# A nanobody against a DUF4440 domain-containing protein

The surface this nanobody covered on its target, a bacterial DUF4440 domain-containing protein, was formed by largely hydrophobic strands, a neighbouring helix and glycine-containing loops. Every structure and binding effect described here was computed rather than measured.

Target sequence: MEQTIIDLSKNKWDWMRERRLEELSNLFHEKAVFVHMGATFSKNEELDVLKSGSILYKNADIQETSVQIIGSTAILLNKIRLVAVVGGNEVTNPFVVTEVYVLQEDQWKLGSMSFTKLLVP

Starting nanobody: DVQLVESGGGLVQAGGSLRVSCAASGRPYPVNTTGWFRQAPGKEREFVAAIFYIFDVTYYADSVKGRFTISRDSAKNTVYLQMNSLKPEDTAVYYCAAERPGRTGNPPESLPYDYWGQGTQVTVSS

Backbone model:
């Protein structure tokens, strides 16, 4: 169960890097919310910024992962070093990324993803 | 719709500092990028600075790098432009502009900004 969530998260990062919008749309819950350091996007807005190239995920170096299963909810934390292109410029940030998965009809869907920037490397 | 209101303009001596603000109000649409532009009399509007809300990535025109700092206070829904070491060449009406998420992957100077403020006058005397 925990390994299933870890594998979904790894696939999600690959799909974000490769801009595989159909796979991401299937993973994302219809009511999903995404938080980018204070900017909150809906599912469609999150997919739109990938589609347009407003953000390109170049490399998510996953350094630590933890998972808590609480009933039908899974909370995954990834400590990552993320290389992204935003508005045409490459940036590198250390994050803890919170990913909340909900079990719906025997499938885990991503309900939320939140980027928390680490103030110390 | 989003409404943008600039404030903080005024008259300042060369070498001085000034902070202009861009307050956003209105519902329902989120903003991904806020940019500052300026226009001097008889000149084309030119890019000054921008902040992308995704990861708070900042950009500056070469003419203002090292002198101007853009920042954001998400709690107040306000973007600031701190202008230091002001020169007479910085005299202009300063406009803020905002772009919705997912329009393009363009650099900030060529984004299709959806919303524009009315501007605030900055005058730098020699």
């Amino acid at each position: 169960m925990e390994q299933t969530i870890i594998d979904l998260s790894k696939n999600k990062w690959d799909w974000m890097r490769e801009r595989r919008l159909e796979e991401l749309s299937n993973l994302f819950h219809e009511k999903a919310v995404f938080v980018h350091m204070g900017a909150t996007f809906s599912k469609n807005e999150e997919l739109d910024v990938l589609k347009s190239g407003s953000i390109l995920y170049k490399n998510a170096d996953i350094q630590e992962t933890s998972v808590q299963i609480i009933g039908s909810t899974a909370i995954l934390l990834n400590k990552i070093r993320l290389v992204a292109v935003v508005g045409g410029n490459e940036v590198t940030n250390p994050f803890v990324v919170t990913e909340v998965y909900v079990l719906q009809e025997d499938q885990w869907k991503l309900g939320s993803m939140s980027f928390t920037k680490l103030l110390v490397p | 719709d989003v409404q943008l209101v600039e404030s903080g303009g005024g008259l300042v001596q060369a070498g001085g500092s000034l902070r202009v603000s861009c307050a956003a109000s209105g519902r329902p649409y989120p903003v991904n990028t806020t940019g500052w532009f300026r226009q001097a009399p008889g000149k084309e509007r030119e890019f000054v600075a921008a902040i992308f809300y995704i990861f708070d990535v900042t950009y500056y025109a070469d003419s203002v790098k090292g002198r101007f700092t853009i920042s954001r206070d998400s709690a107040k829904n306000t973007v600031y432009l701190q202008m230091n070491s002001l020169k007479p060449e910085d005299t202009a009406v300063y406009y803020c502009a905002a772009e919705r998420p997912g329009r393009t992957g363009n650099p900030p100077e060529s984004l299709p900004y959806d919303y524009w403020g009315q501007g605030t006058q900055v005058t730098v005397s020699s």

Numbering is sequential along each chain, with no antibody scheme applied. At the start, the binder's CDR2 set Ile54 against target Phe41, Val49, Ile55 and Val86, and Phe55 against target His36, Met37, Ile55, Leu82, Phe95 and Phe115. CDR3 hydrogen-bonded to target Ser52 and Ser54. Each round altered the working design, the best so far, and was compared with it.

## Round 1: I54Y and F55V

Introducing I54Y and F55V into the binder sharply lowered its predicted affinity, and no reliable pose emerged. Tyrosine may have crowded the site of binder Ile54, while valine offered far less surface than the Phe55 ring.

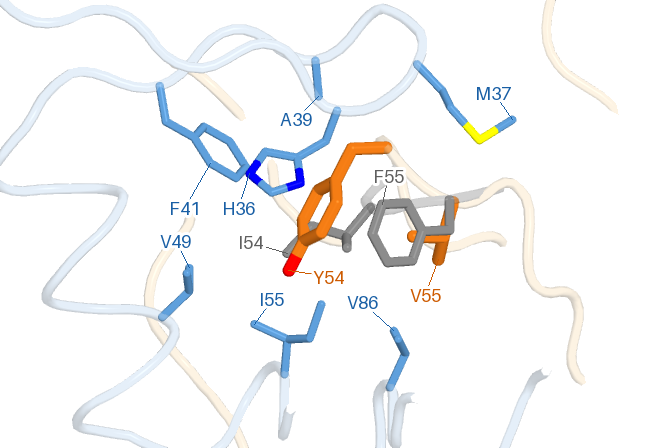
I54Y and F55V laid onto the earlier pose near target His36, Phe41 and Ile55, with old side chains gray, new ones orange and target residues blue. Here and below, any dashes link polar atoms that lie close in one sampled model; the description keeps to bonds found in a majority of the models.

## Round 2: F55T and Y59P

F55T and Y59P, applied together, yielded a much looser predicted binder with no dependable placement. Threonine put a small polar group at a hydrophobic site. Proline removed binder Tyr59's means of hydrogen-bonding to the backbone of target Val86 and Gly87, and may have distorted the strand.

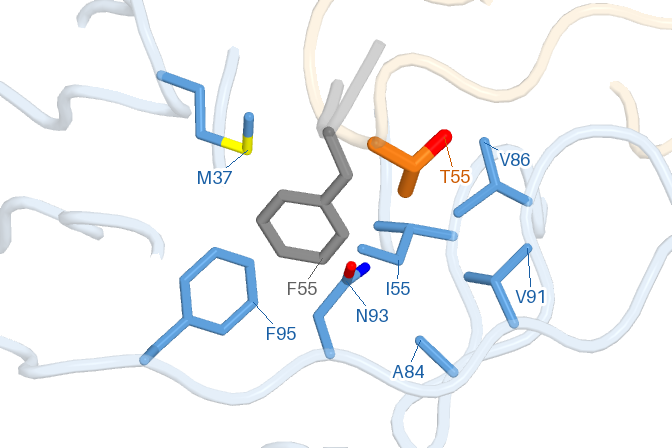
F55T laid onto the earlier pose near target Met37, Ile55 and Phe95.

## Round 3: N32F and T104G

The N32F and T104G changes seemed to hurt predicted binding. Binder Phe32 reached target Phe41, Val49 and Ser54, and Gly104 kept the backbone hydrogen bond to Ser54. However, binder Ile54 lost target Val49, Pro101 lost target Phe41 and Tyr59 lost its bond to target Gly87, so the new ring may have displaced existing contacts.

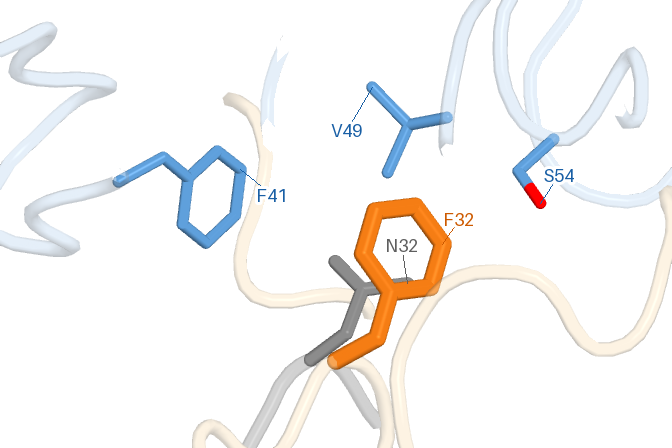
N32F beside target Phe41, Val49 and Ser54.

## Round 4: P30S and F55G

Predicted binding deteriorated after P30S and F55G. Binder Ser30 hydrogen-bonded to target Glu45, where proline had packed, but Gly55 only grazed target Met37 and Asn93. New packing by binder Tyr53 and Asp56 apparently could not replace the ring. A pose survived, hinting that the partner changes contributed to the collapses in rounds 1 and 2.

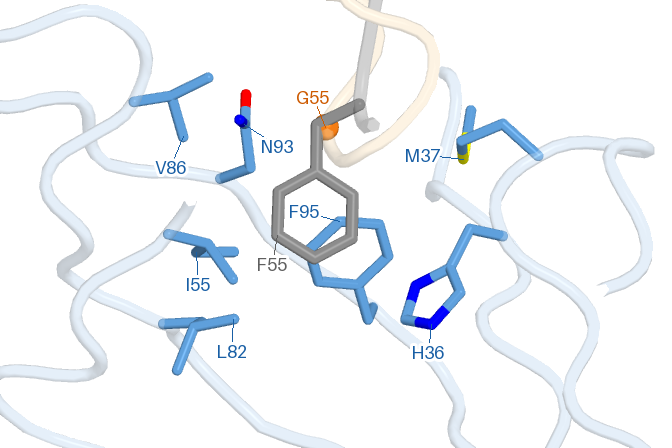
F55G among target His36, Met37, Leu82 and Phe95.

## Round 5: G102H and P107N

G102H with P107N was predicted to make a far worse binder, whose position could not be established. Both original residues had only brushed the target, so lost contacts explained little. The binder's glycine and proline may instead have shaped CDR3.

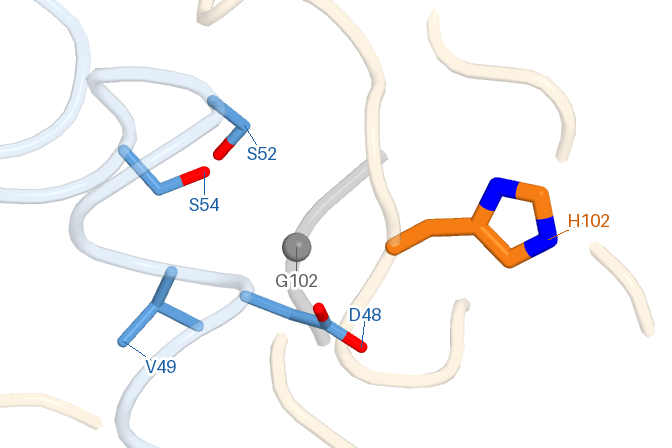
G102H near target Asp48, Val49, Ser52 and Ser54.

## Round 6: I54E and F55W

Introducing I54E and F55W greatly reduced predicted affinity and left the pose unresolved. Glutamate brought a charge to the hydrophobic site of binder Ile54, while tryptophan enlarged the neighbouring ring. This pairing could not separate their effects.

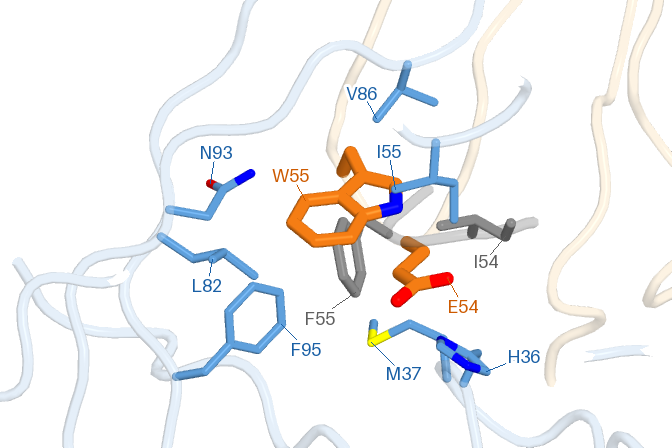
F55W and I54E with target His36, Met37, Ile55 and Phe95.

## Round 7: Y29R and P107V

Y29R and P107V gave a looser binder in the model. Binder position 29 had no stable target contact before or after, and Val107 skimmed target Gly87 as proline had. The cause may have been indirect: binder Phe55 lost target His36, and Gly105 lost its backbone bond to target Ser52.

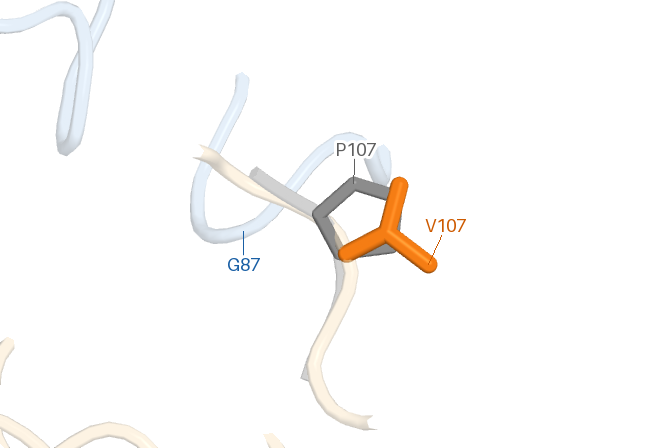
P107V beside target Gly87.

## Round 8: Y53T and G105F

The Y53T and G105F changes seemed to hurt badly in the prediction, leaving no credible pose. Binder Tyr53 had only lightly touched target His36 and Ala39. Gly105 had been bonded backbone to backbone with target Ser52, where a bulky ring may have been hard to fit.

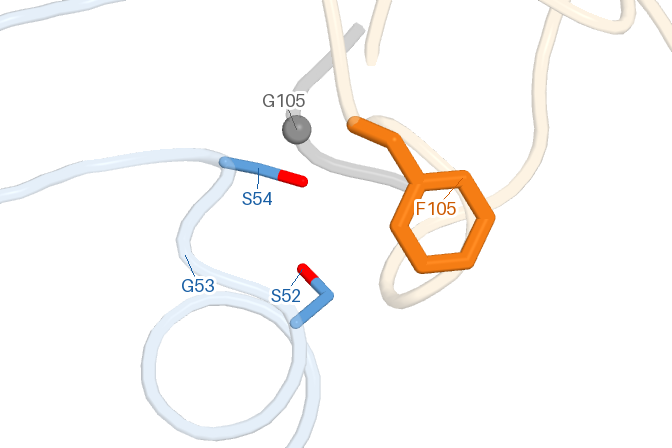
G105F near target Ser52, Gly53 and Ser54.

## Round 9: Y53T and T104H

Computed binding declined after Y53T and T104H. Binder Thr53 stayed peripheral, while His104 lacked threonine's backbone bond to target Ser54. Binder Ile54 also lost target Val86, and Phe55 lost target His36. Since Y53T allowed a pose here, G105F was the likelier cause of round 8's collapse.

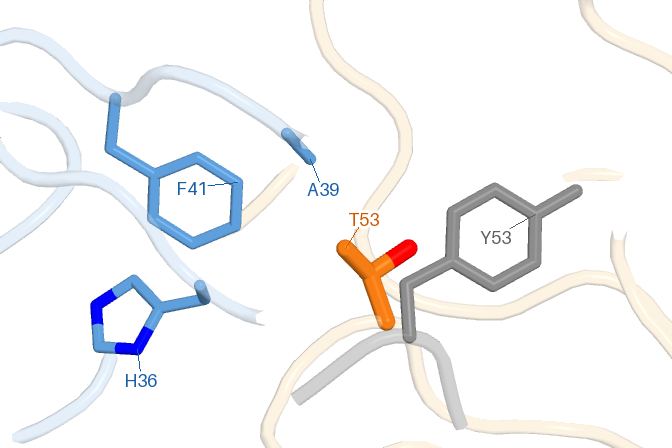
Y53T near target His36, Ala39 and Phe41.

## Round 10: Y59L and G105R

Y59L with G105R probably made a worse binder, according to the prediction. Binder Leu59 still met target Asn89 but lost tyrosine's hydrogen bonds. Binder Arg105 traded the bond to target Ser52 for packing on Gly53, and lay close to target Arg19, where like charges may have repelled.

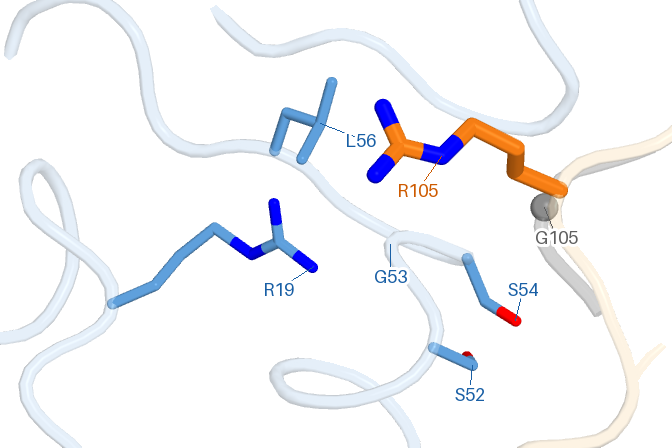
G105R near target Arg19, Ser52 and Gly53.

## Round 11: I54T and P101G

Introducing I54T and P101G steeply lowered predicted affinity, with no trustworthy pose. Binder Ile54 and Pro101 had both rested on target Phe41. Shrinking them together probably stripped hydrophobic cover from that ring, and glycine may also have loosened CDR3.

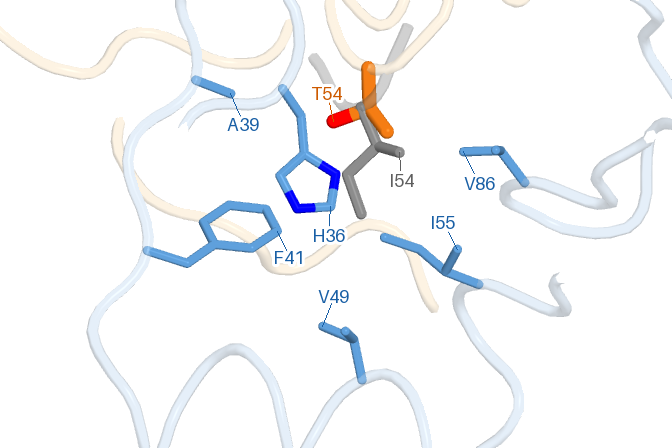
I54T among target Phe41, Val49, Ile55 and Val86.

## Round 12: P101I and G105P

P101I and G105P yielded a tighter predicted binder. Binder Ile101 kept proline's contact with target Phe41 and extended to Glu45 and Val49. Binder Pro105 gave up the bond to target Ser52 and settled against Gly53, so that bond was dispensable. Broader packing and a stiffer loop may both have helped. The pair was carried forward as the working design.

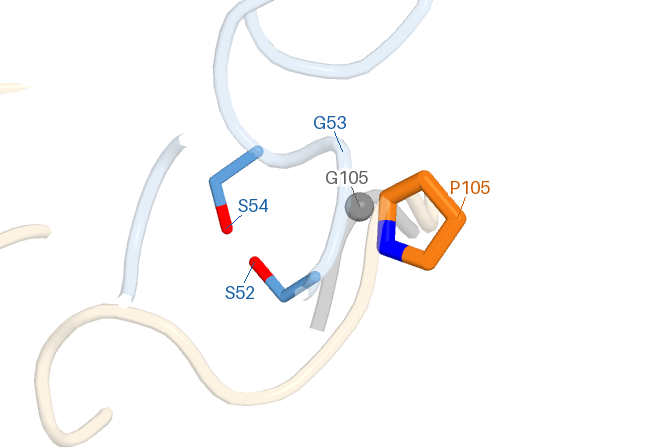
G105P beside target Ser52, Gly53 and Ser54.

## Round 13: F55W and D56I

The F55W and D56I changes seemed to help predicted binding, and both joined the working design. Binder Trp55 kept phenylalanine's contacts, added target Ala84, Val91 and Asn93, and hydrogen-bonded to target His36, including backbone to backbone. Binder Ile56 lay against target Met37 and Gly38, where aspartate had only grazed Met37, and binder Tyr53 gained a backbone bond to Gly38.

Fuller hydrophobic packing was a plausible reason, though neither change was tested alone. Tryptophan's fit here pointed to I54E as the likelier problem in round 6.

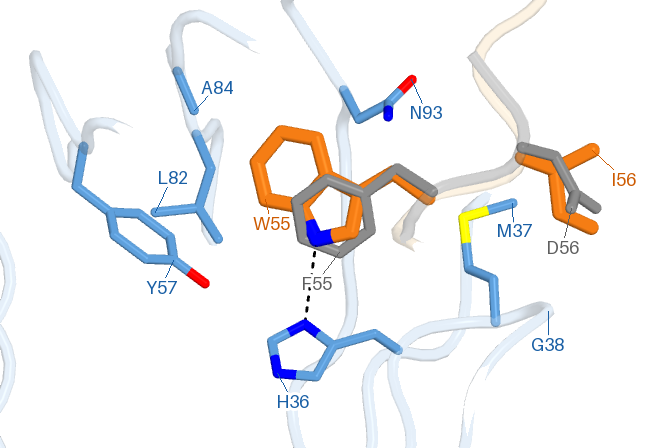
F55W and D56I with target His36, Met37, Gly38, Ala84 and Asn93.

## Round 14: Y59I and R103H

Modelled binding deteriorated after Y59I and R103H. Binder Ile59 retained packing on target Gly87 and Asn89 but lost the hydrogen bond to Val86, again suggesting a role for tyrosine's hydroxyl. Binder His103 stayed marginal, like arginine, while Thr104 lost its bond to target Ser54.

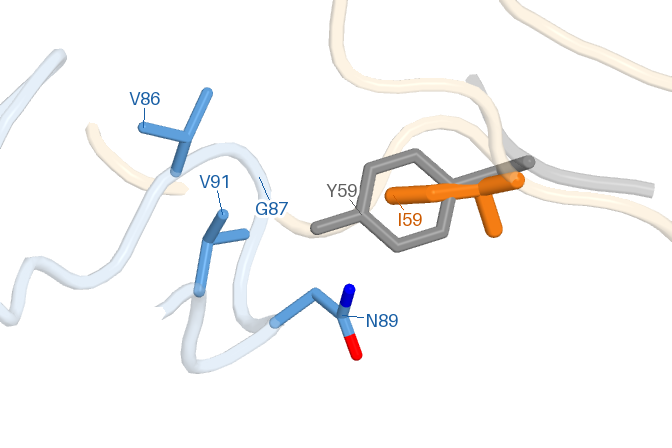
Y59I beside target Val86, Gly87 and Asn89.

## Round 15: P30Y and P107Y

P30Y with P107Y was predicted to make a much worse binder. Binder Tyr30 scarcely reached target Glu45, where proline had packed. Binder Tyr107 gained target Gly88, but Thr104 lost its bond to target Ser54. These modest shifts did not explain so large a drop; removing both prolines may have unsettled the loops.

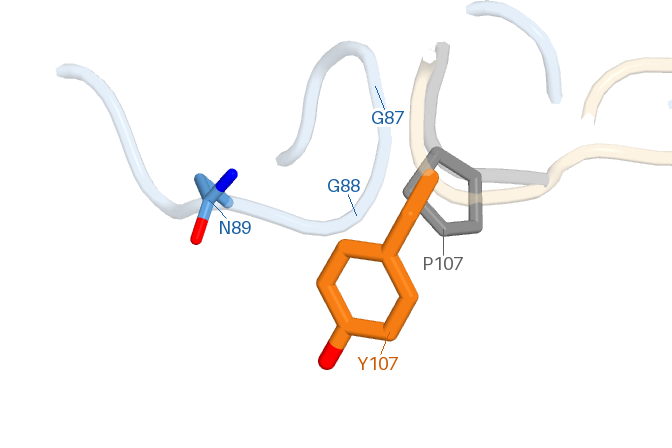
P107Y near target Gly87, Gly88 and Asn89.

## The final design

The best design came from round 13 and carried F55W, D56I, P101I and G105P. It was predicted to bind far better than the start, with a confidently modelled interface.

Final nanobody: DVQLVESGGGLVQAGGSLRVSCAASGRPYPVNTTGWFRQAPGKEREFVAAIFYIWIVTYYADSVKGRFTISRDSAKNTVYLQMNSLKPEDTAVYYCAAERIGRTPNPPESLPYDYWGQGTQVTVSS

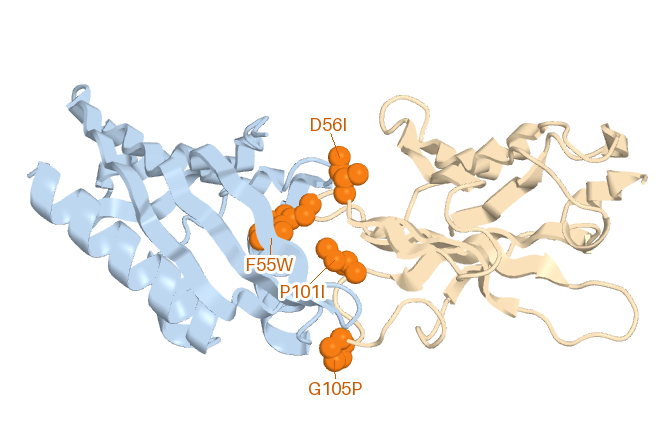
The final complex, with the target pale blue, the binder pale orange and side chains differing from the start as orange spheres.

## What this target wants from a binder

The predictions favored a hydrophobic CDR2 centred on a large aromatic at binder position 55, with tryptophan spanning target His36, Met37, Leu82 and Phe95. They favored isoleucine at binder 54 and 101 to cover target Phe41, and at 56 against target Met37 and Gly38. Binder Tyr59 supplied a hydrogen bond to target Val86, while compact Pro105 and the backbone of Thr104 suited the target's Gly53 and Ser54.

Because changes came in pairs, individual preferences remain inferences. The predictions argued against polar or charged residues at binder 54, small ones at 55, bulky or positive ones at 105, and replacing Tyr59, Gly102 or the prolines at 30 and 107.